# A nanobody against a DUF1857 family protein

The target, a DUF1857 family protein from Gammaproteobacteria: MQFEHLVQVNDRTLVDLPVLDRLQLWEGLVCRAREPQYFVVGLERFEILVDDGDRLHRRLYLPGLVVEDEVVLKAPDSAHYSIKPSAEVAGGSLDMTIEEPEPGSLFVRFAYCTRYLQPLGDELPYDAFVKQAYIAMDVETIATIRDRFGASAASGS

The starting nanobody (VHH): QLQLQESGPGLVKPSETLSLTCTVSGGSINARNNYWGWIRQPPGKGLEWIGHILNLRIPFYNPSLENRVTISVDTSKNQFSLKLSSVTAADTAVYYCARTAIFSIGNIWREVRGQGTLVTVSS

Computed backbone of the complex, before any changes:
């Protein structure tokens, strides 16, 4: 299953919303990779097994599940997550790409490739459940970045 | 081990509200990254997703049902519920409650589903 979702970062119709520049947004995406405890709900602990500066190998401990992934950071443009397949996880990927069609008009494109361990048939709309989860998670990711990196920039006029 | 059990009336009159409860045991309904939801299977038809609630607060409903469906949570009883208003014979089905665990890294746990309960809409 493949799915893309574009999230608007700066929304001028929300007058109290912090405005981010590209580097603040990028710092937020790096933070999601390096400090997942702020973004991954239900994370019990994590380990950075390898860190080559722009490539990470991580181990994430979730309730009843351990997941390993690799993260490739291409500053200041994109973060790519690859989930290592195991007996309990089929694998998949997530790309987060910053798009700036005009100065200050920032978006993040979330592109998922999701695999399931077994074909469960077409009896349930698993793709719809997963897509809804991804939409909610992407919005929450950007909200977390605004909260952590965007709040007081206006004071430095 | 996580277990789900549906309860509620097996017979509902047309135009009334169908109301079901799912009791969660062997785990907490407060667990993060969990969708608690309802699916149904009308006689001789495939499964139909009704809706679910993410992190106990954010409901997602099937657009064909969204004007009639409410999913709610009672954390003190470790339960969640379904209300479907203005029922007709087309709402006769086996109803299942379910838990789906989805993580922000794109990983999915296997769905846990109750045994199902038949609800008949009839005079």
């Amino acid at each position: 299953m493949q799915f893309e979702h574009l999230v608007q970062v700066n929304d001028r119709t929300l007058v109290d919303l912090p405005v981010l520049d590209r580097l603040q947004l990028w710092e937020g995406l790096v933070c999601r990779a390096r400090e997942p405890q702020y973004f991954v709900v239900g994370l019990e602990r994590f380990e950075i097994l390898v860190d080559d500066g722009d490539r990470l190998h991580r181990r994430l401990y979730l309730p009843g599940l351990v997941v390993e992934d690799e993260v490739v950071l291409k500053a200041p443009d994109s973060a790519h997550y690859s989930i290592k397949p195991s007996a309990e996880v089929a694998g998949g990927s997530l790309d987060m790409t910053i798009e700036e069609p005009e100065p200050g008009s920032l978006f993040v494109r979330f592109a998922y490739c999701t695999r399931y361990l077994q074909p469960l048939g077409d009896e349930l709309p698993y793709d719809a459940f997963v897509k809804q989860a991804y939409i909610a998670m992407d919005v929450e990711t950007i909200a977390t970045i605004r909260d952590r990196f965007g709040a007081s920039a206006a004071s430095g006029s | 081990q996580l277990q789900l059990q549906e309860s509620g009336p097996g017979l509902v009159k047309p135009s009334e509200t169908l109301s079901l409860t799912c009791t969660v045991s062997g785990g907490s309904i407060n667990a993060r990254n969990n969708y608690w939801g309802w699916i149904r299977q009308p006689p001789g038809k495939g499964l139909e997703w009704i809706g679910h609630i993410l992190n106990l607060r954010i409901p997602f409903y099937n657009p064909s049902l969204e004007n009639r469906v409410t999913i709610s949570v009672d954390t003190s009883k470790n339960q969640f519920s379904l209300k479907l208003s203005s029922v007709t014979a087309a709402d006769t089905a086996v109803y299942y409650c379910a838990r789906t665990a989805i993580f922000s890294i794109g990983n999915i746990w296997r769905e846990v589903r109750g045994q199902g309960t038949l609800v008949t809409v009839s005079s």

The site included a helical stretch of the target bearing F129, A133 and M137, a preceding loop bearing L124 and P125, and hydrophobic strand residues such as L62 and V67. The binder's CDR3 reached both strands and helix, while CDR1, CDR2 and the framework met the helix and nearby loops.

All structures and effects described here came from computation, with nothing measured in the laboratory. Each design mutated the best sequence so far, called the parent sequence. Numbering is sequential along each chain and follows no antibody scheme.

## Along CDR3

The first design changed E to V at position 111, where the glutamate grazed target L124 and Y126. In predicted binding, the mutation left the binder on par with the parent sequence, and it was not kept. The valine only brushed target Y126, while binder N107 gained contact with target T114. Such a marginal side chain probably had little to lose.

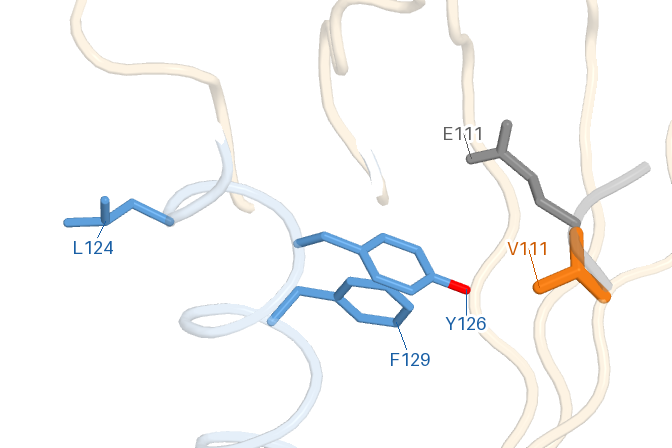
E to V at position 111 beside target L124, Y126 and F129, with the old side chain gray, the new one orange and target residues blue. Each close-up shows one of several predicted models, with close polar atoms joined by dashes; the text follows the consensus of the predictions, so the two can differ.

Next came G to P at position 106, whose backbone hydrogen-bonded to target Y134. Next to the parent sequence, this variant was predicted to bind about equally well, and glycine stayed. Proline lost that bond but rested against target I83, and binder Y35 and I102 picked up target F129. Proline has no backbone NH to donate, and the new packing may have offset the lost bond.

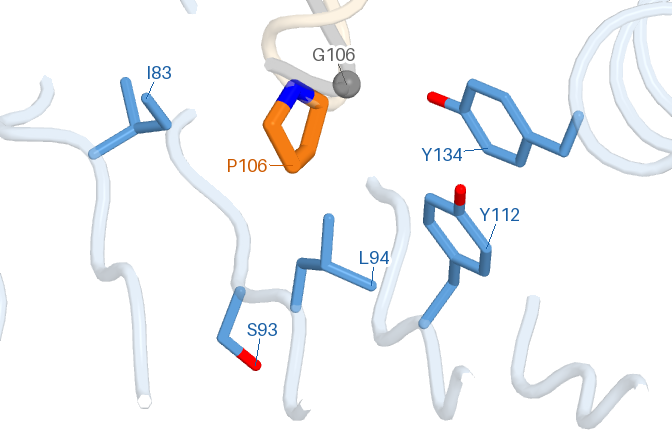
G to P at position 106, with target I83, S93 and Y134.

One design paired F to N at position 103 with S to Q at position 104. The phenylalanine had lain against target L62 and L65; the serine had touched target M137 and bonded through its backbone to target R32. Predicted binding strength persisted, and neither mutation was adopted. Asparagine made only glancing contacts, whereas glutamine kept the serine's partners and added target V40, so loss and gain may have cancelled.

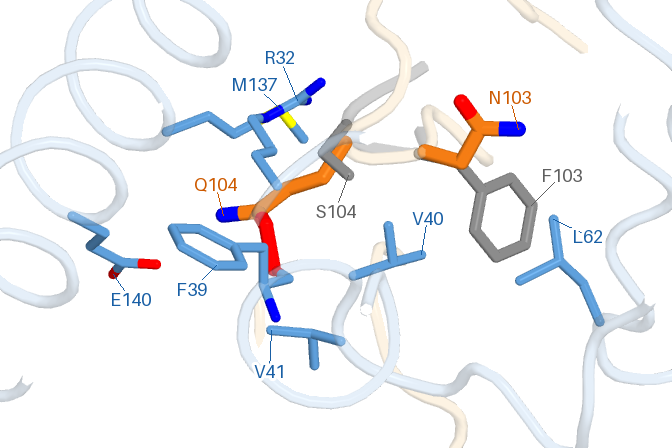
F to N at position 103 and S to Q at position 104, with target R32, V40, L62 and M137.

The mutation T to V at position 100 replaced a threonine that hardly reached target F129. In the model, this looked like an improvement, and V100 entered the parent sequence. Valine packed against target Y126, binder E111 hydrogen-bonded to the same tyrosine, and binder W109 reached target L120. Exchanging a hydroxyl for a methyl probably suited these aromatic surroundings without adding much bulk.

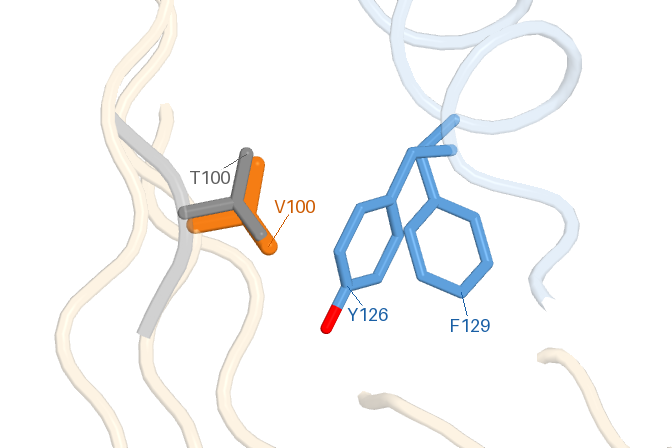
T to V at position 100, with target Y126 and F129.

## Between the target's helix and strands

A triple mutant combined Y to K at position 35, N to Y at position 107 and W to S at position 109. Binder Y35 had contacted target F129 and A133, N107 had met target I83 and S93, and W109 had covered target Y116, L120, Y126 and V130. The mutations presumably made the binder inferior to the parent sequence in the modelled complex, and they were discarded. The binder shifted: lysine touched target F129 without the former hydrogen bond, tyrosine lay on target L65, V67 and V89, and serine found no lasting partner. Losing the tryptophan's broad surface was a plausible cause, though it was not tested alone.

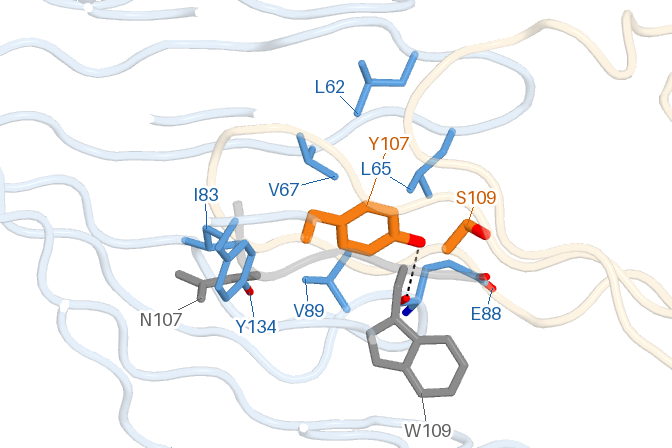
N to Y at position 107 and W to S at position 109, with target L65, V67, E88 and V89.

The mutation Y to F at position 35 altered a residue that lay against target F129 and A133 and hydrogen-bonded to the F129 backbone. The variant was expected to bind as well as the parent sequence, which was retained. Phenylalanine preserved the packing without the bond, suggesting that the hydroxyl contributed little.

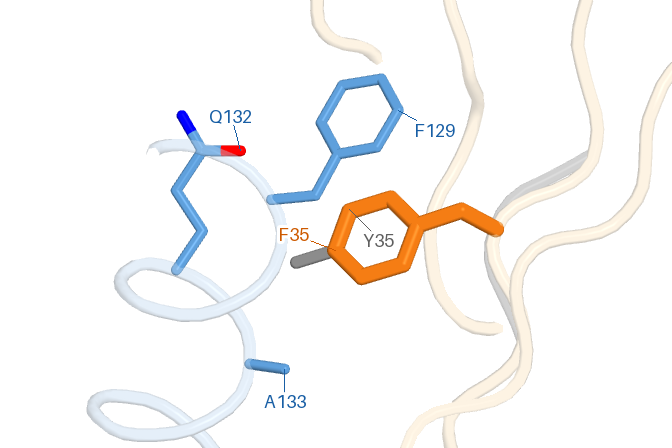
Y to F at position 35, with target F129, Q132 and A133.

Another design joined L to I at position 54 with N to Q at position 107. The leucine had skimmed target A136, and the asparagine had touched target I83 and bonded to the S93 backbone. Computed binding strength held steady, and the parent sequence stood. Isoleucine remained peripheral, near target Q132, while glutamine kept the bond and added packing on target G92 and S93. Binder Y35 lost its packing against target F129, perhaps offsetting that addition.

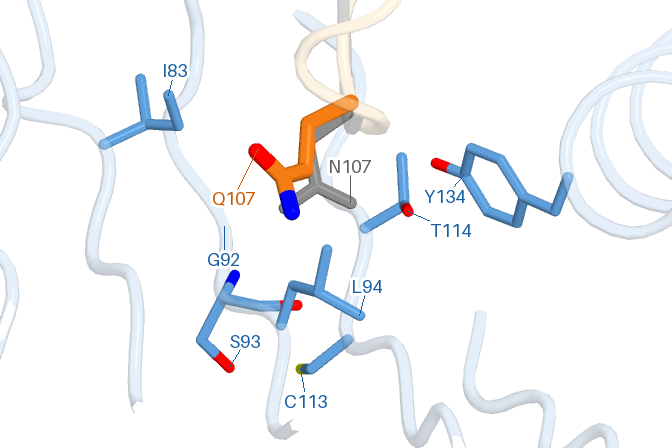
N to Q at position 107, with target I83, G92 and S93.

Then S to K at position 104 was combined with I to V at position 108. In this parent sequence the serine contacted target V40, V41 and M137, and the isoleucine sat on target L65, V67 and V89. The prediction looked like a step forward, and both mutations were carried on. Lysine formed a salt bridge with target E140, and valine met target I83 and V89 while its backbone bonded to Y134. Either the charge pairing or the smaller side chain's fit could have been responsible.

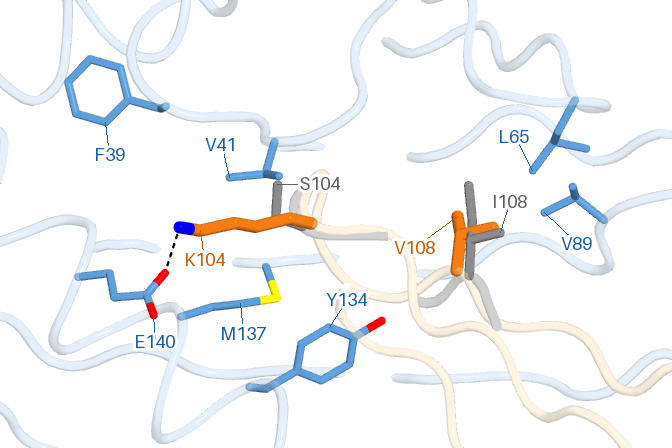
S to K at position 104 and I to V at position 108, with target V89, Y134, M137 and E140.

## Around target F129 and Y126

The next design changed Y to L at position 35, H to M at position 52 and R to H at position 110. The tyrosine and histidine had both leaned on target F129, the tyrosine also bonding to its backbone and to target Q132; the arginine had touched target L65. In predicted binding, this design was far inferior to the parent sequence and was dropped. The new residues kept those packing partners, but the tyrosine's hydrogen bonds vanished, as did the bond from binder V108 to target Y134. Since phenylalanine had been tolerated at 35, losing the ring may have mattered more than losing the hydroxyl, although the other mutations could share the blame.

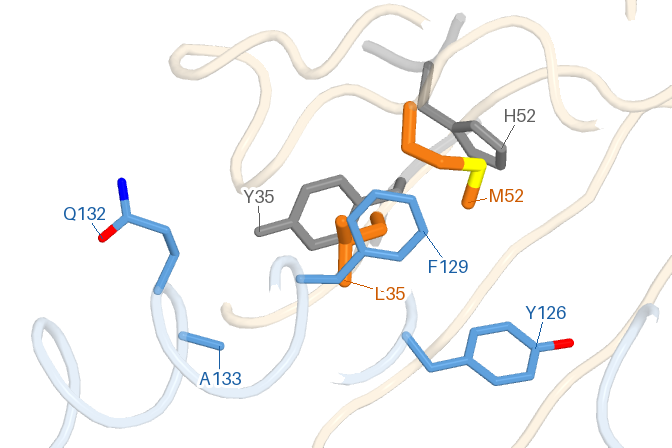
Y to L at position 35 and H to M at position 52, with target Y126, F129 and Q132.

The mutations F to Y at position 103 and W to E at position 109 came together. The phenylalanine had rested on target L62 and L65, and the tryptophan on target Y116, L120, Y126 and V130. Next to the parent sequence, the variant was predicted to bind far worse, and it was set aside. Tyrosine packed against target L62 and P63, but glutamate scarcely reached the tryptophan's former partners. A carboxylate is costly to strip of water and probably suited this hydrophobic patch poorly.

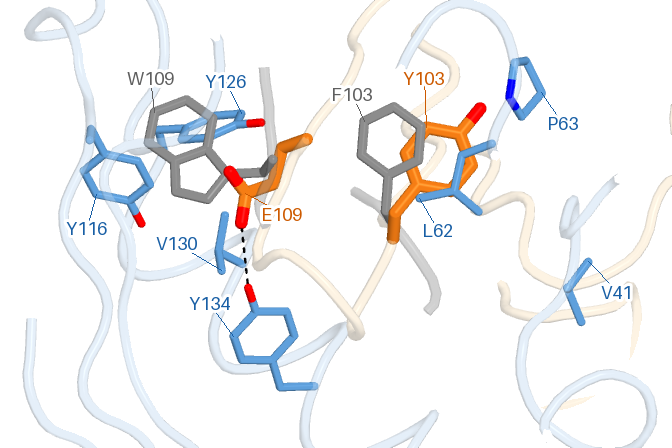
F to Y at position 103 and W to E at position 109, with target L62, P63, Y116 and Y126.

A related design combined H to F at position 52, F to Y at position 103 and W to M at position 109. The histidine had touched target F129, and the other residues had the contacts just described. Modelled binding strength grew, and all three mutations were kept. Phenylalanine spanned target L124 and F129, methionine lay on target L120 and Y126, and tyrosine made only light contacts. No single mutation could be credited, but Y103 appeared in both this design and the previous one, which pointed to glutamate as the likelier cause of that earlier loss.

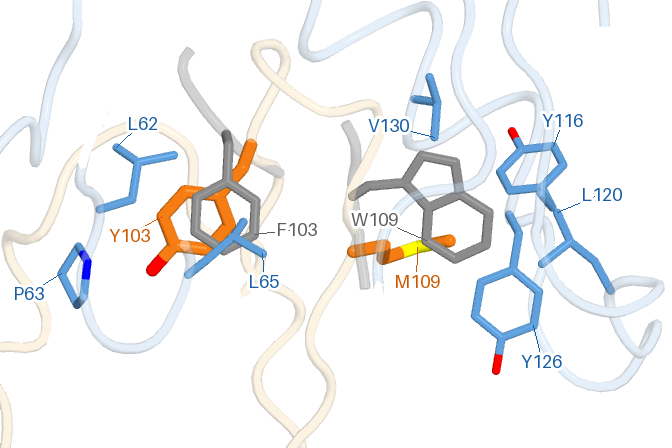
W to M at position 109 and F to Y at position 103, with target L62, P63, L120 and Y126.

## Across the three CDRs

The mutation N to P at position 107 removed a residue that touched target T114 and hydrogen-bonded to target G91 and Y134. Computationally, it looked like a wash, and asparagine stayed. Proline nestled against target I83, G92, S93, C113 and T114, but the binder moved and its R32 lost target V41 and E140. Local packing was apparently gained at the expense of CDR1.

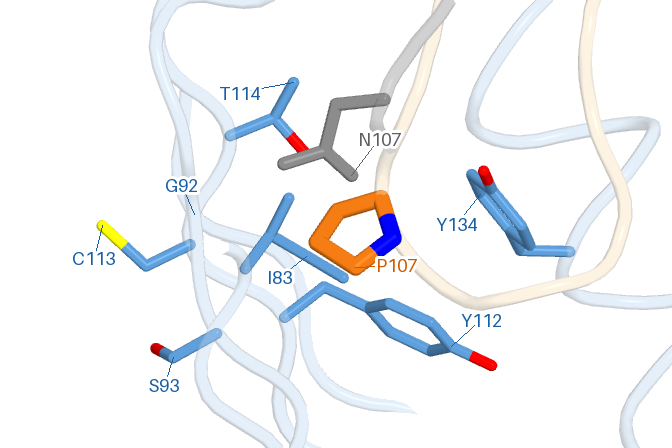
N to P at position 107, with target I83, G92, S93 and T114.

The mutation R to E at position 32 reversed the charge of the binder residue that packed against target V41 and formed a salt bridge with target E140. It made the binder's expected affinity inferior to that of the parent sequence and was rejected. Glutamate held no stable contact, and the binder shifted, with losses at its F52, L54 and F60. Repulsion from target E140 probably replaced the attraction.

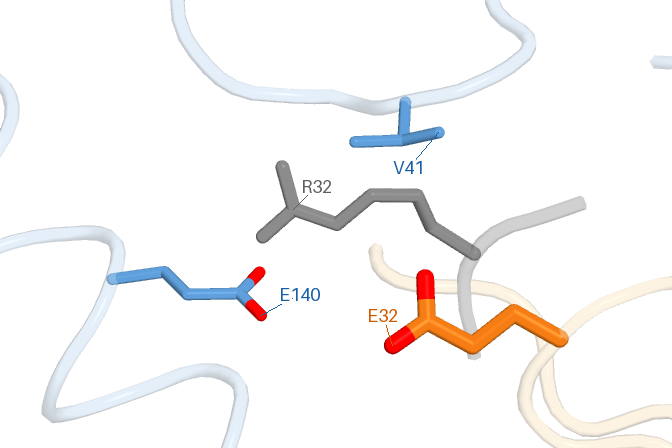
R to E at binder position 32, with target V41 and E140.

In CDR2, L to F at position 54 replaced a leucine that by then lay on target Q132 and A133. The variant was predicted to bind better than the parent sequence and took its place. Phenylalanine packed only against target A133, so the contacts did not explain the gain.

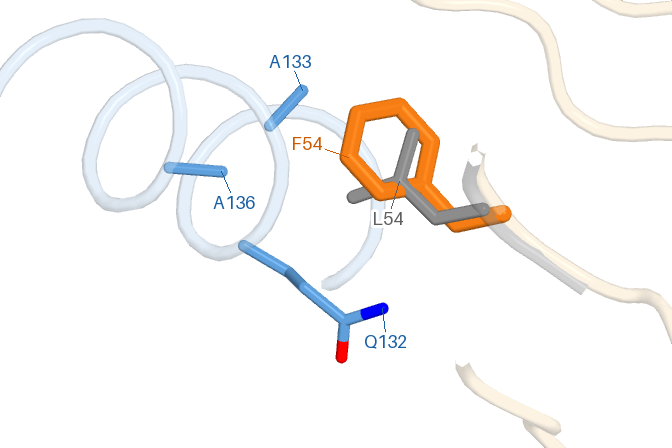
L to F at position 54, with target Q132, A133 and A136.

The mutation K to S at position 104 restored the starting residue. The lysine now sat among target Y112, Y134 and M137, paired with target D138 but close to the positive target R32. Predicted binding strength grew, and serine was kept. It touched target M137 and regained the backbone bond to target R32, while binder F54 spread onto target Q132 and A136. Relief of charge repulsion was a likely reason. The earlier gain may thus have come from V108, although the lysine's surroundings had changed since then.

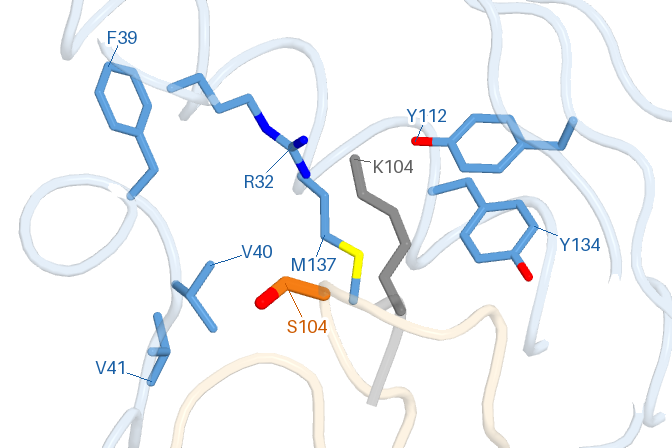
K to S at position 104, with target R32, Y112, Y134 and M137.

A further design changed F to H at position 52, I to T at position 58 and N to S at position 107. The phenylalanine had covered target L124 and F129, the isoleucine had grazed target Q132, and the asparagine had hydrogen-bonded to target S93, C113 and T114. In the model this looked like a step backward, and it was not retained. Histidine exchanged target L124 for Y126, threonine had no consistent partner, and serine kept the bond to target S93 but not those to C113 and T114. Reduced hydrophobic cover and lost bonds may both have contributed.

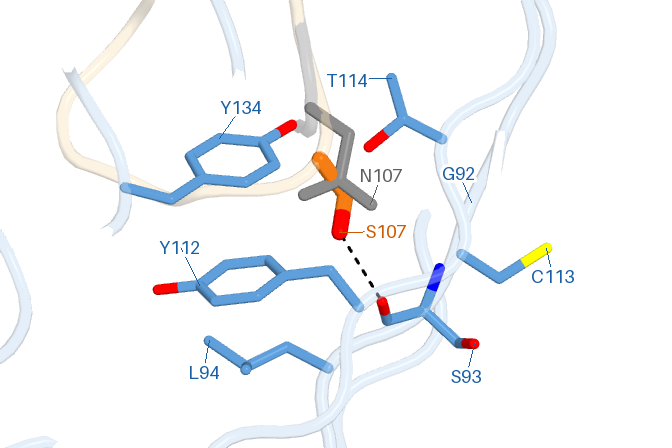
N to S at position 107, with target G92, S93, C113 and T114.

## The interface as a whole

The best design overall: QLQLQESGPGLVKPSETLSLTCTVSGGSINARNNYWGWIRQPPGKGLEWIGFIFNLRIPFYNPSLENRVTISVDTSKNQFSLKLSSVTAADTAVYYCARVAIYSIGNVMREVRGQGTLVTVSS

It differed from the start by carrying F52, F54, V100, Y103, V108 and M109. It was predicted to bind far better, with a confidently modelled interface.

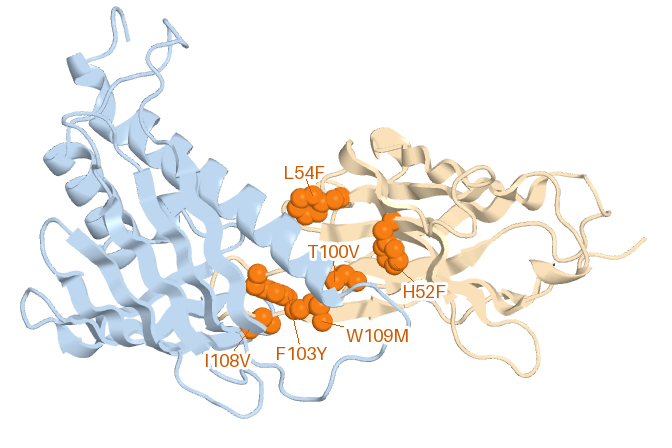
The whole final complex, with the target pale blue, the binder pale orange and side chains that differ from the start as orange spheres.

The predictions favored aromatic binder residues at 35, 52 and 54 along the target helix from F129 to A136, and valine over threonine at 100. In CDR3, hydrophobic I102 covered the helix, I105 and V108 met the strands, and a sizeable nonpolar residue at 109 suited target L120 and Y126.

Among polar binder residues, they favored a positive R32 opposite target E140 and a small, neutral S104 beside target R32. Binder position 107 accepted asparagine, glutamine or proline against the strands. They argued against glutamate at binder position 32 and lysine at 104 and, less directly because mutations came in groups, against small polar or acidic residues at 109 and losing the ring at 35.